# Nanobody swaps against a winged helix-turn-helix protein

The target is a DNA-binding winged helix-turn-helix (WHTH) protein from Burkholderiaceae, possibly one domain of it.

Target sequence: MTVTERPANYGTSMIGLGRFQIDLEMRTLHQSGTLVPVGSRAFDILAVLVSAAGRLVTKDELLDSVWPKTVVEENNIQVHLSALRKILGEDRNLIVTIPGRGYQLRQRPVESRAPAVESRAF

Starting nanobody, numbered sequentially along the chain: QVQLVETGGGLVQPGGSLRLSCAASGFKFIASAMGWARQVPGKGLEWVSYINVLGHAKYQDSVKGRFTISRDNAKSTVYLQMNSLKPEDTAVYYCATNWRLYGDEIGADSWGQGTQVTVSS

In silico complex, binder last:
Amino acid sequence: MTVTERPANYGTSMIGLGRFQIDLEMRTLHQSGTLVPVGSRAFDILAVLVSAAGRLVTKDELLDSVWPKTVVEENNIQVHLSALRKILGEDRNLIVTIPGRGYQLRQRPVESRAPAVESRAF
Amino acid sequence: QVQLVETGGGLVQPGGSLRLSCAASGFKFIASAMGWARQVPGKGLEWVSYINVLGHAKYQDSVKGRFTISRDNAKSTVYLQMNSLKPEDTAVYYCATNWRLYGDEIGADSWGQGTQVTVSS
Repeated sequence: MTVTERPANYGTSMIGLGRFQIDLEMRTLHQSGTLVPVGSRAFDILAVLVSAAGRLVTKDELLDSVWPKTVVEENNIQVHLSALRKILGEDRNLIVTIPGRGYQLRQRPVESRAPAVESRAF
Repeated sequence: QVQLVETGGGLVQPGGSLRLSCAASGFKFIASAMGWARQVPGKGLEWVSYINVLGHAKYQDSVKGRFTISRDNAKSTVYLQMNSLKPEDTAVYYCATNWRLYGDEIGADSWGQGTQVTVSS
């Protein structure tokens, strides 16, 4: 990158998530270059989980991170996780519920013998 | 590699103000929760404030109302505005990446070298 200084797929805000890309700056989710509609709170949950990068996020930590000024029941997390899992489809298992404790992104293994295609899909 | 450079420390009288800056590079700043911790001489490391990926801030009780954390994702920089400084705020202040807090126990992936804040007459 000699002129613009940024690779298209390595921008400061884009992160790969299975077949999807999350744009933290624009607050958007994409699949194969196409915008995928996602609710604001569902997006916020996903962003927190991505930021945790596979670490366990407790129920209280997630509630406090996404709803810092609102009294919200833990059941609201499940509503948004259900929506996220529907959107992710075959990638739904990337979001793991740890019963009684919280949630995390699967620490992926990317030992799926992934071809060079994943490096292009950033 | 990850680099965190804290600036803005110094000597200030009680009641004064300082603004700390932490310039970051070598990682996806926008995806990282960022935090400030401090170490008072003769004591352990103590969390001060942190700001998550959504821009929501948290503060240790002893600094609430006096300190304000903020982030500028375009500049990959996190700030700590410290007002109404007290002698007990004297410490080395450290910036850290991928911040997480479990009770009062701090987790972080990388730390800066720190900047000294001294509050004294």

Every structure here, and every gain, loss or lack of change, is computed rather than measured.

## The CDR1 and CDR2 contacts

What happens with proline in place of the binder's Asn52 and phenylalanine in place of its Arg100? The mutant ranks far lower than the starting design, which remains the working design. Asn52, in CDR2, hydrogen-bonds to the backbone of target Ser65, a role proline cannot fill. Arg100, in CDR3, rests against target Arg55 despite their like charges. The mutant has no reliable pose, so the swaps cannot be judged separately.

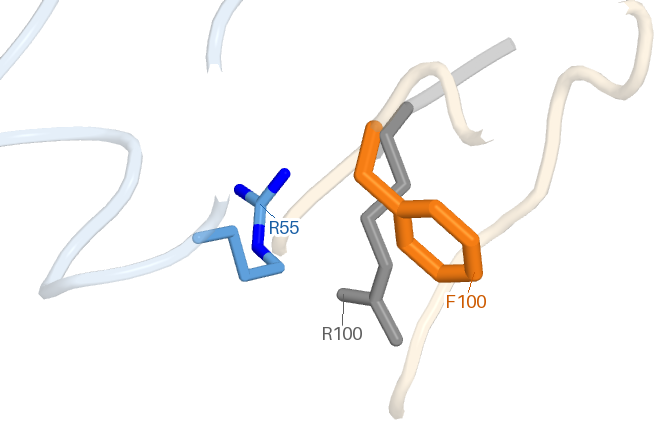
Phenylalanine in place of Arg100 near target Arg55, with the mutant laid onto the earlier pose, the old side chain gray, the new one orange and the target blue. In every panel, a dashed line is a polar contact in that particular model; the description keeps to bonds found in a majority of the models.

How does the binder fare with valine in place of Ile30, tryptophan in place of Ala31 and asparagine in place of Leu54? The combination is predicted to be strongly deleterious, and its placement is uncertain. Ile30 lies against target Ser13, Leu24 and Glu25, while Leu54 lies against target Asp44, Val48 and Val66. Shortening the first and making the second polar may weaken that packing. Tryptophan may also crowd the spot where Ala31's backbone hydrogen-bonds to target Ser51.

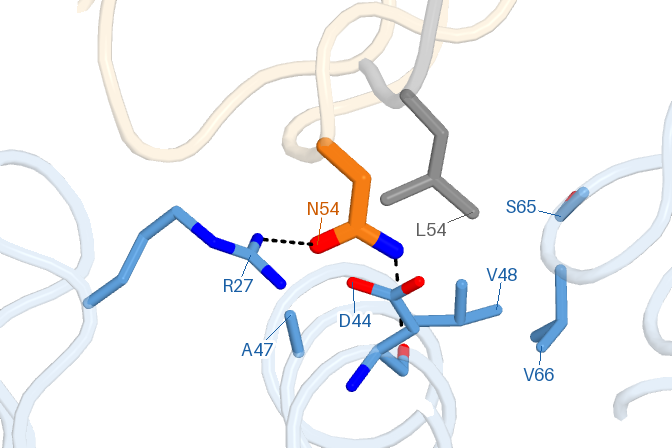
Asparagine in place of Leu54, with target Asp44, Val48 and Val66.

What about asparagine in place of Ile30, glycine in place of Asn52 and glutamine in place of Tyr102? This mutant ranks far lower, with no dependable pose. The binder's Tyr102 only grazes target Arg55 and Leu56, so the other swaps are likelier causes. Asparagine offers target Leu24 little nonpolar surface, and glycine has no side chain to reach target Ser65.

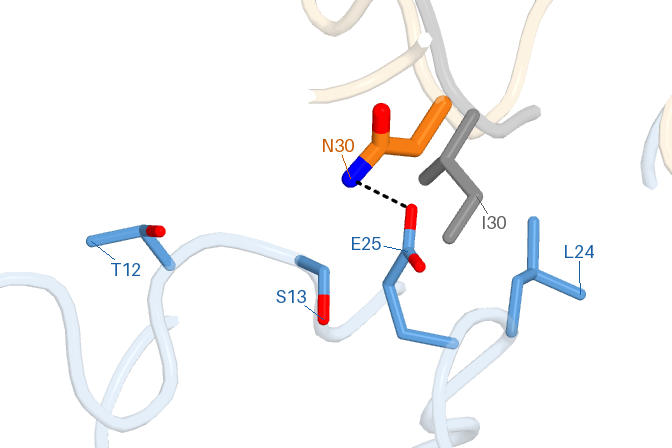
Asparagine in place of Ile30, with target Ser13, Leu24 and Glu25.

What follows from methionine in place of Ile30, leucine in place of His56 and tryptophan in place of Lys58? The predicted effect is strongly deleterious, and the model cannot settle on a pose. In the binder's CDR2, His56 hydrogen-bonds to the backbone of target Ser65 and leans on target Pro68, while Lys58 forms a salt bridge with target Asp64. The replacements can supply neither polar link. Methionine stays nonpolar but trades isoleucine's branched shape for a flexible chain.

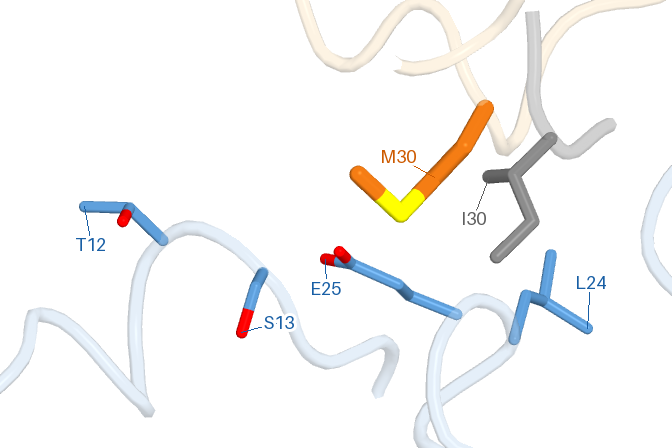
Methionine in place of Ile30, with target Ser13, Leu24 and Glu25.

## The rim and the helical face

How do methionine in place of Lys28 and tryptophan in place of Tyr102 compare? They are predicted to be neutral, so the working design stays. The binder's Lys28, in CDR1, hydrogen-bonds to the backbone of target Met14 and contacts target Ile15. Methionine loses the bond but keeps Ile15 and adds packing against target Glu111, perhaps an even trade. Trp102 merely brushes target Glu61.

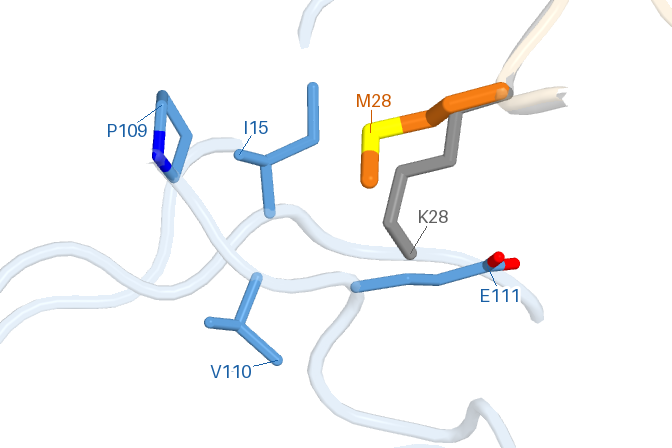
Methionine in place of Lys28 near target Ile15 and Glu111, with the old binder laid onto the new pose.

What is the effect of proline in place of Leu54 and arginine in place of Tyr102? The mutant ranks lower and lacks a trustworthy pose. Proline restricts the binder's backbone and probably cannot reach target Val48 and Val66 as leucine does. Arginine might add repulsion near target Arg55.

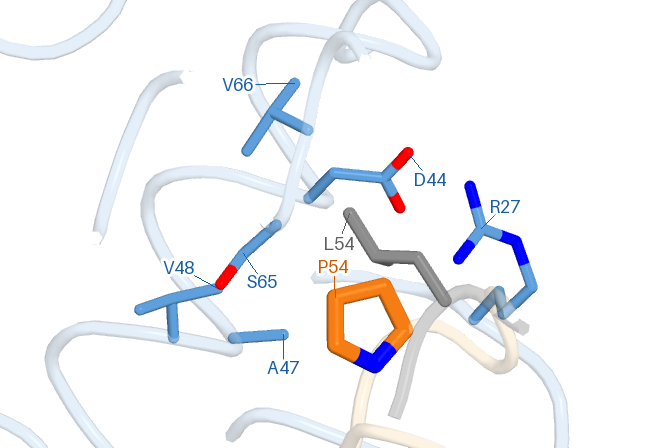
Proline in place of Leu54, with target Asp44, Val48 and Val66.

And tyrosine in place of Ala31, glutamate in place of Val53 and tryptophan in place of Tyr102? Together they are predicted to be strongly deleterious, leaving the pose unresolved. Trp102 has already appeared in a neutral mutant, which points toward the other swaps. The binder's Val53 sits against Ala47, Val48 and Ser51 on a target helix, where a charge would have no obvious partner. Tyr31 may be too bulky beside that helix.

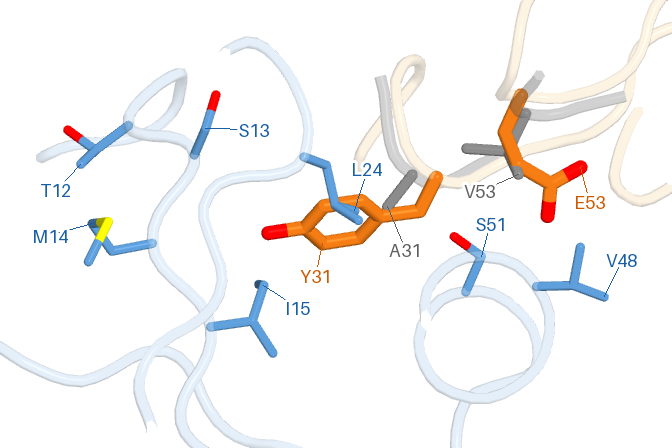
Tyrosine in place of Ala31 and glutamate in place of Val53, with target Ile15, Leu24, Val48 and Ser51.

What comes of threonine in place of Ser32 and leucine in place of Arg100? The pair ranks far lower, with no reliable placement. The binder's Ser32 has only a glancing contact with target Ser51. Leucine removes the like charge facing target Arg55, but that relief is evidently not enough here. The old contacts do not explain so large a drop.

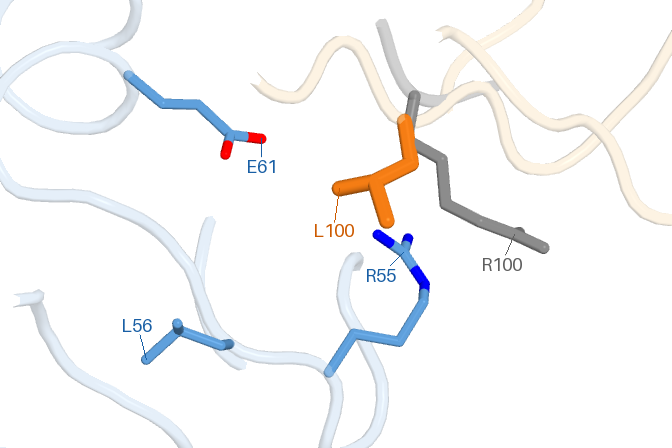
Leucine in place of Arg100 near target Arg55, Leu56 and Glu61, with the mutant laid onto the earlier pose.

How does the binder respond to histidine in place of Ser32 and leucine in place of Tyr102? The ranking hardly moves, and neither swap is kept. The pose shifts, His32 hydrogen-bonds to target Glu111, and Leu102 makes no lasting contact. A new hydrogen bond does not guarantee a higher rank.

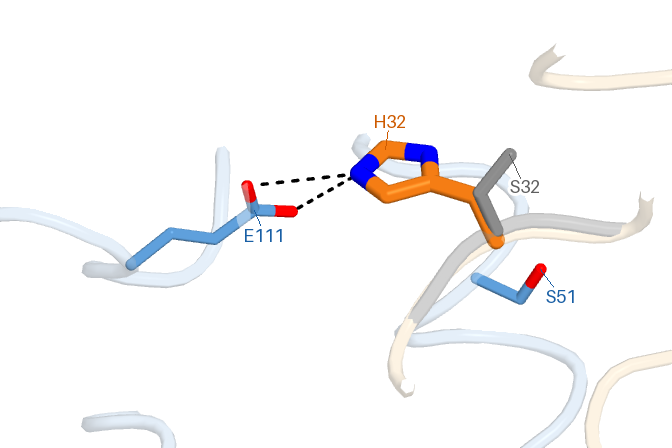
Histidine in place of Ser32 near target Ser51 and Glu111, with the old binder laid onto the new pose.

## Target Arg55 and the neighboring helix

What happens with valine in place of Ala33, histidine in place of Arg100 and arginine in place of Glu105? The mutant is predicted to be beneficial and becomes the working design, carrying all three swaps forward. The binder's His100 still packs against target Arg55 and now hydrogen-bonds to it. Histidine is mostly uncharged at neutral pH, so it plausibly eases repulsion while offering a polar partner.

Val33 only skims target Ser51, as alanine did, and position 105 makes no lasting contact before or after. The pose shifts, and the binder's Ala31 loses its backbone bond to target Ser51. Histidine offers the clearest explanation, but it is not tested alone.

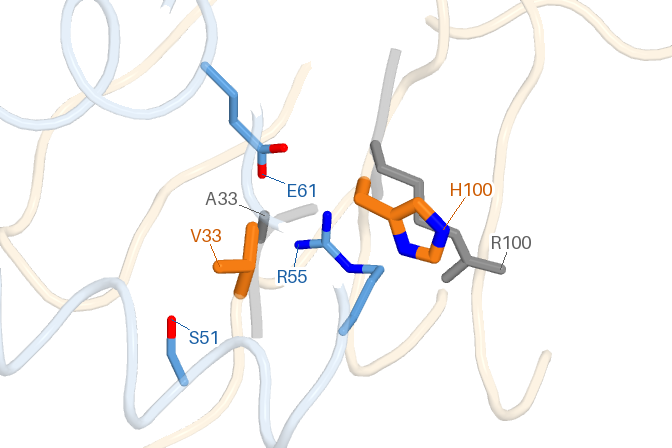
Histidine in place of Arg100 and valine in place of Ala33, with target Ser51, Arg55 and Glu61.

How do tryptophan in place of Ile30 and tyrosine in place of Leu54 fare? They rank far below the new working design, without a credible pose. Large rings may not fit where the binder's branched side chains meet target Leu24, Val48 and Val66. Since smaller and polar replacements also appear in low-ranking mutants, shape probably matters along with nonpolar character.

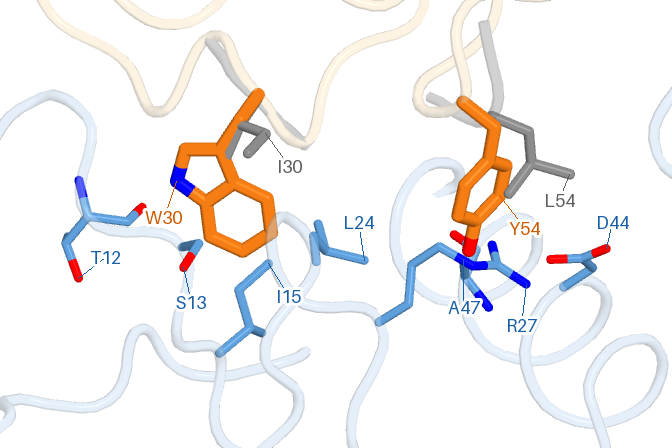
Tyrosine in place of Leu54 and tryptophan in place of Ile30 near target Ser13, Leu24, Asp44 and Ala47, with the mutant laid onto the earlier pose.

What about tryptophan in place of Phe27 and asparagine in place of Val53? The result is predicted to be strongly deleterious. Trp27 gains packing against target Ile15, where phenylalanine had no lasting contact. Asn53 trades valine's packing on target Ala47 and Ser51 for a hydrogen bond to the Ala47 backbone.

The pose shifts, however. The binder's Lys28 loses target Ile15 and its bond to the backbone of target Thr12, while the binder's Leu54 loses target Val48. The new contacts seem to cost more than they bring.

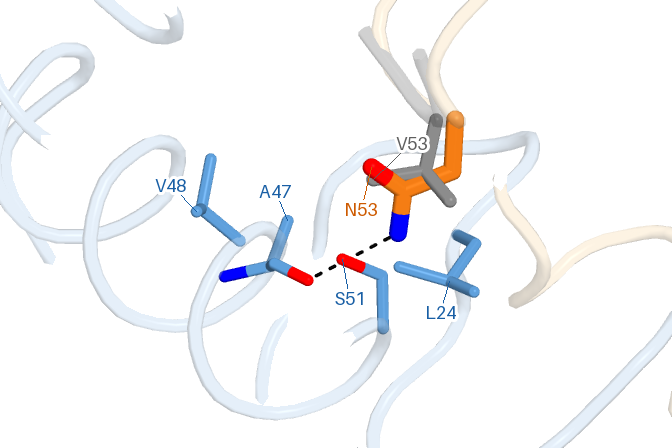
Asparagine in place of Val53, with target Ala47, Val48 and Ser51.

What do aspartate in place of Trp99 and tyrosine in place of His100 do? This mutant ranks far lower, and its pose is uncertain. Tyrosine may be too long to reproduce histidine's fit against target Arg55. The binder's Trp99 hardly reaches Arg55, but replacing its large ring with a small charged group could unsettle CDR3.

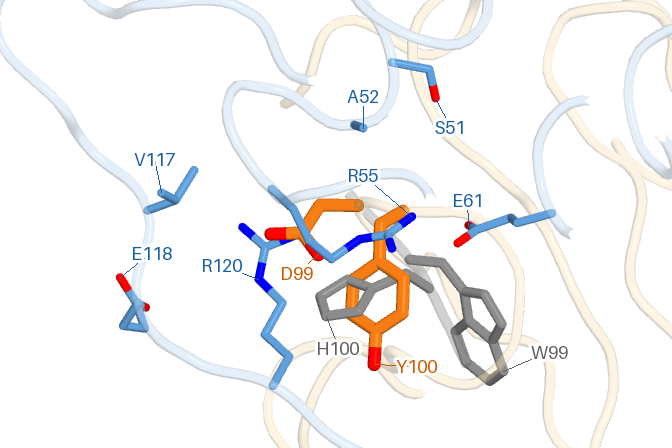
Tyrosine in place of His100 and aspartate in place of Trp99, with target Ser51, Arg55 and Glu61.

## The CDR1 edge and the CDR3 loop

How does the design fare with serine in place of Gly26 and arginine in place of Lys28? The swaps are predicted to be neutral and are not kept. Position 26 makes no lasting contact either way. In the working design, Lys28 hydrogen-bonds to the backbones of target Thr12 and Met14 and packs against target Thr12, Ile15 and Glu111. Arginine only brushes the last two, which suggests that lysine's contacts are dispensable.

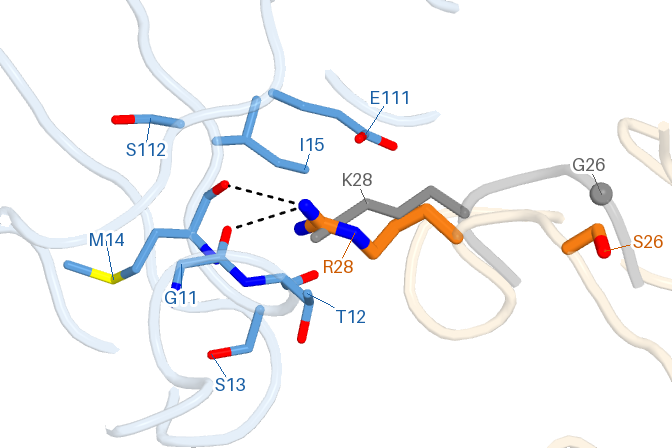
Arginine in place of Lys28 and serine in place of Gly26, with target Thr12, Met14, Ile15 and Glu111.

What follows from leucine in place of Phe27, proline in place of Leu54 and leucine in place of His100? The mutant ranks far lower and cannot be placed with confidence. Pro54 again removes the leucine that meets target Val48 and Val66, and Leu100's side chain cannot hydrogen-bond to target Arg55. The binder's Phe27 has no lasting target contact, though it may support CDR1.

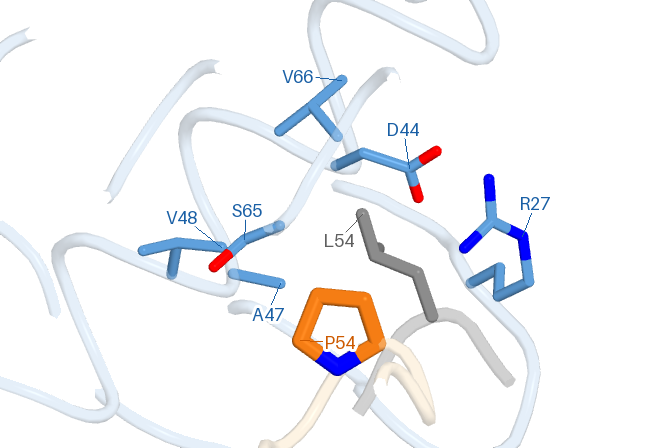
Proline in place of Leu54, with target Asp44, Val48 and Val66.

And tryptophan in place of Gly26, aspartate in place of Trp99 and glutamine in place of His100? The prediction is strongly deleterious, again without a settled pose. Glutamine can form hydrogen bonds but lacks a ring to lay against target Arg55. Asp99 recurs from another low-ranking mutant, and Trp26 could strain the start of the binder's CDR1, so the cause stays open.

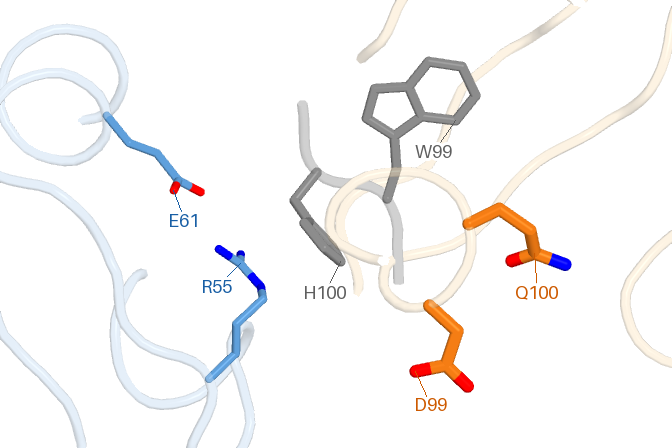
Glutamine in place of His100 and aspartate in place of Trp99 near target Arg55 and Glu61, with the mutant laid onto the earlier pose.

What is the effect of threonine in place of Lys28 and alanine in place of Asp109? The mutant ranks higher, and both swaps enter the working design. The binder's Thr28 gives up lysine's contacts with target Thr12, Met14 and Ile15, and hydrogen-bonds to target Glu111. A short hydroxyl side chain may make this link with less loss of flexibility than a long one.

Position 109 in CDR3 makes no lasting contact, but removing its charge could affect the loop, so the credit cannot be divided. The binder's His100 also loses its hydrogen bond to target Arg55 while keeping its packing, so that bond appears nonessential.

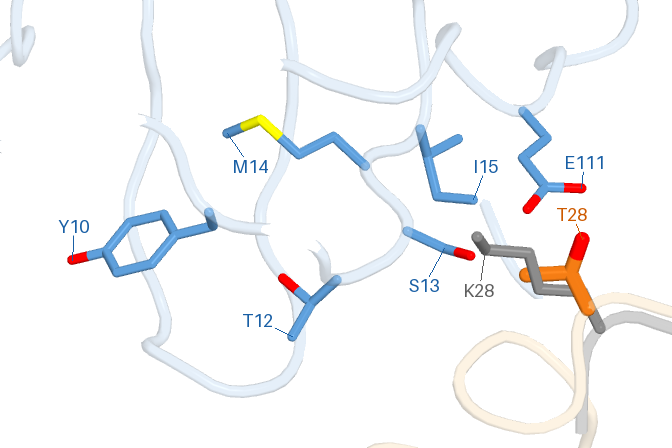
Threonine in place of Lys28, with target Thr12, Met14, Ile15 and Glu111.

What happens with phenylalanine in place of Trp99 and valine in place of Ile106? The pair is predicted to be deleterious and is not kept. Neither binder position now makes a lasting target contact, before or after the swaps, yet the pose shifts. Contacts do not explain the drop, though smaller side chains may support CDR3 less well.

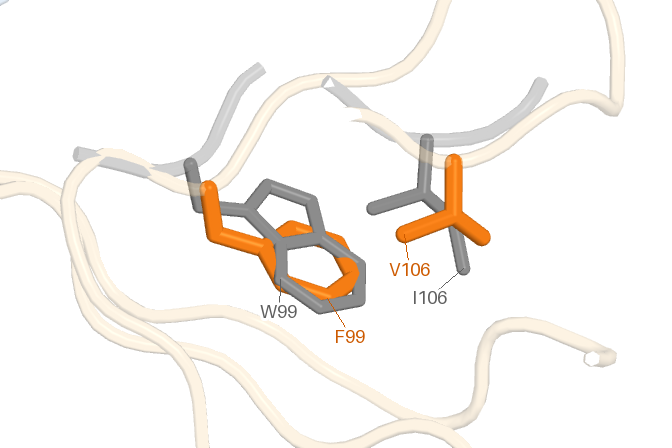
Valine in place of Ile106 and phenylalanine in place of Trp99, with the old binder laid onto the new pose and no target residue close enough to draw.

## The whole interface

The best design carries Thr28, Val33, His100, Arg105 and Ala109. It ranks far higher than the start, and its interface is predicted with confidence.

Final sequence: QVQLVETGGGLVQPGGSLRLSCAASGFTFIASVMGWARQVPGKGLEWVSYINVLGHAKYQDSVKGRFTISRDNAKSTVYLQMNSLKPEDTAVYYCATNWHLYGDRIGAASWGQGTQVTVSS

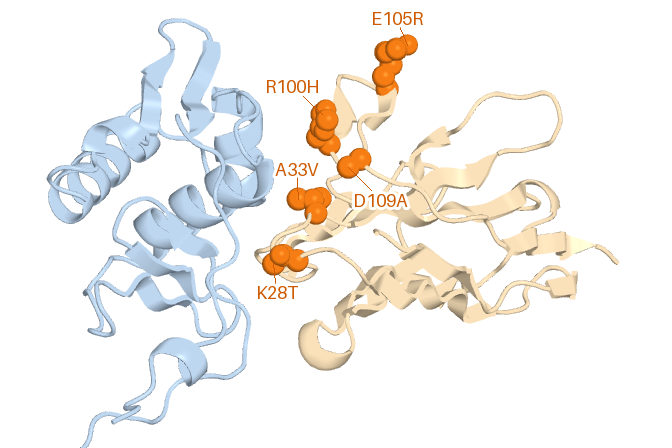
The final complex, with the target pale blue, the binder pale orange and the side chains that differ from the start as orange spheres.

Because the swaps come in groups, preferences at single positions are inferences. The predictions favor branched, nonpolar binder residues at the main packing sites: Ile30 against target Leu24 and Glu25, Val53 against target Ala47 and Ser51, and Leu54 against target Asp44, Val48 and Val66. They also favor keeping CDR2's polar links, with Asn52 and His56 bonded to the backbone of target Ser65, His56 resting on target Pro68, and Lys58 paired with target Asp64.

Toward the edges, the predictions favor a small hydrogen-bond donor at binder position 28, facing target Glu111, and a compact, mostly uncharged histidine at position 100, against target Arg55. Position 28 tolerates several side chains, and position 102 accepts tryptophan or leucine.

They argue against large rings at binder positions 30, 31 and 54, polar or charged groups at the main packing sites, and proline at 52 or 54. They also favor leaving the binder's Trp99 and Ile106 in place, even though neither holds a lasting contact with the target.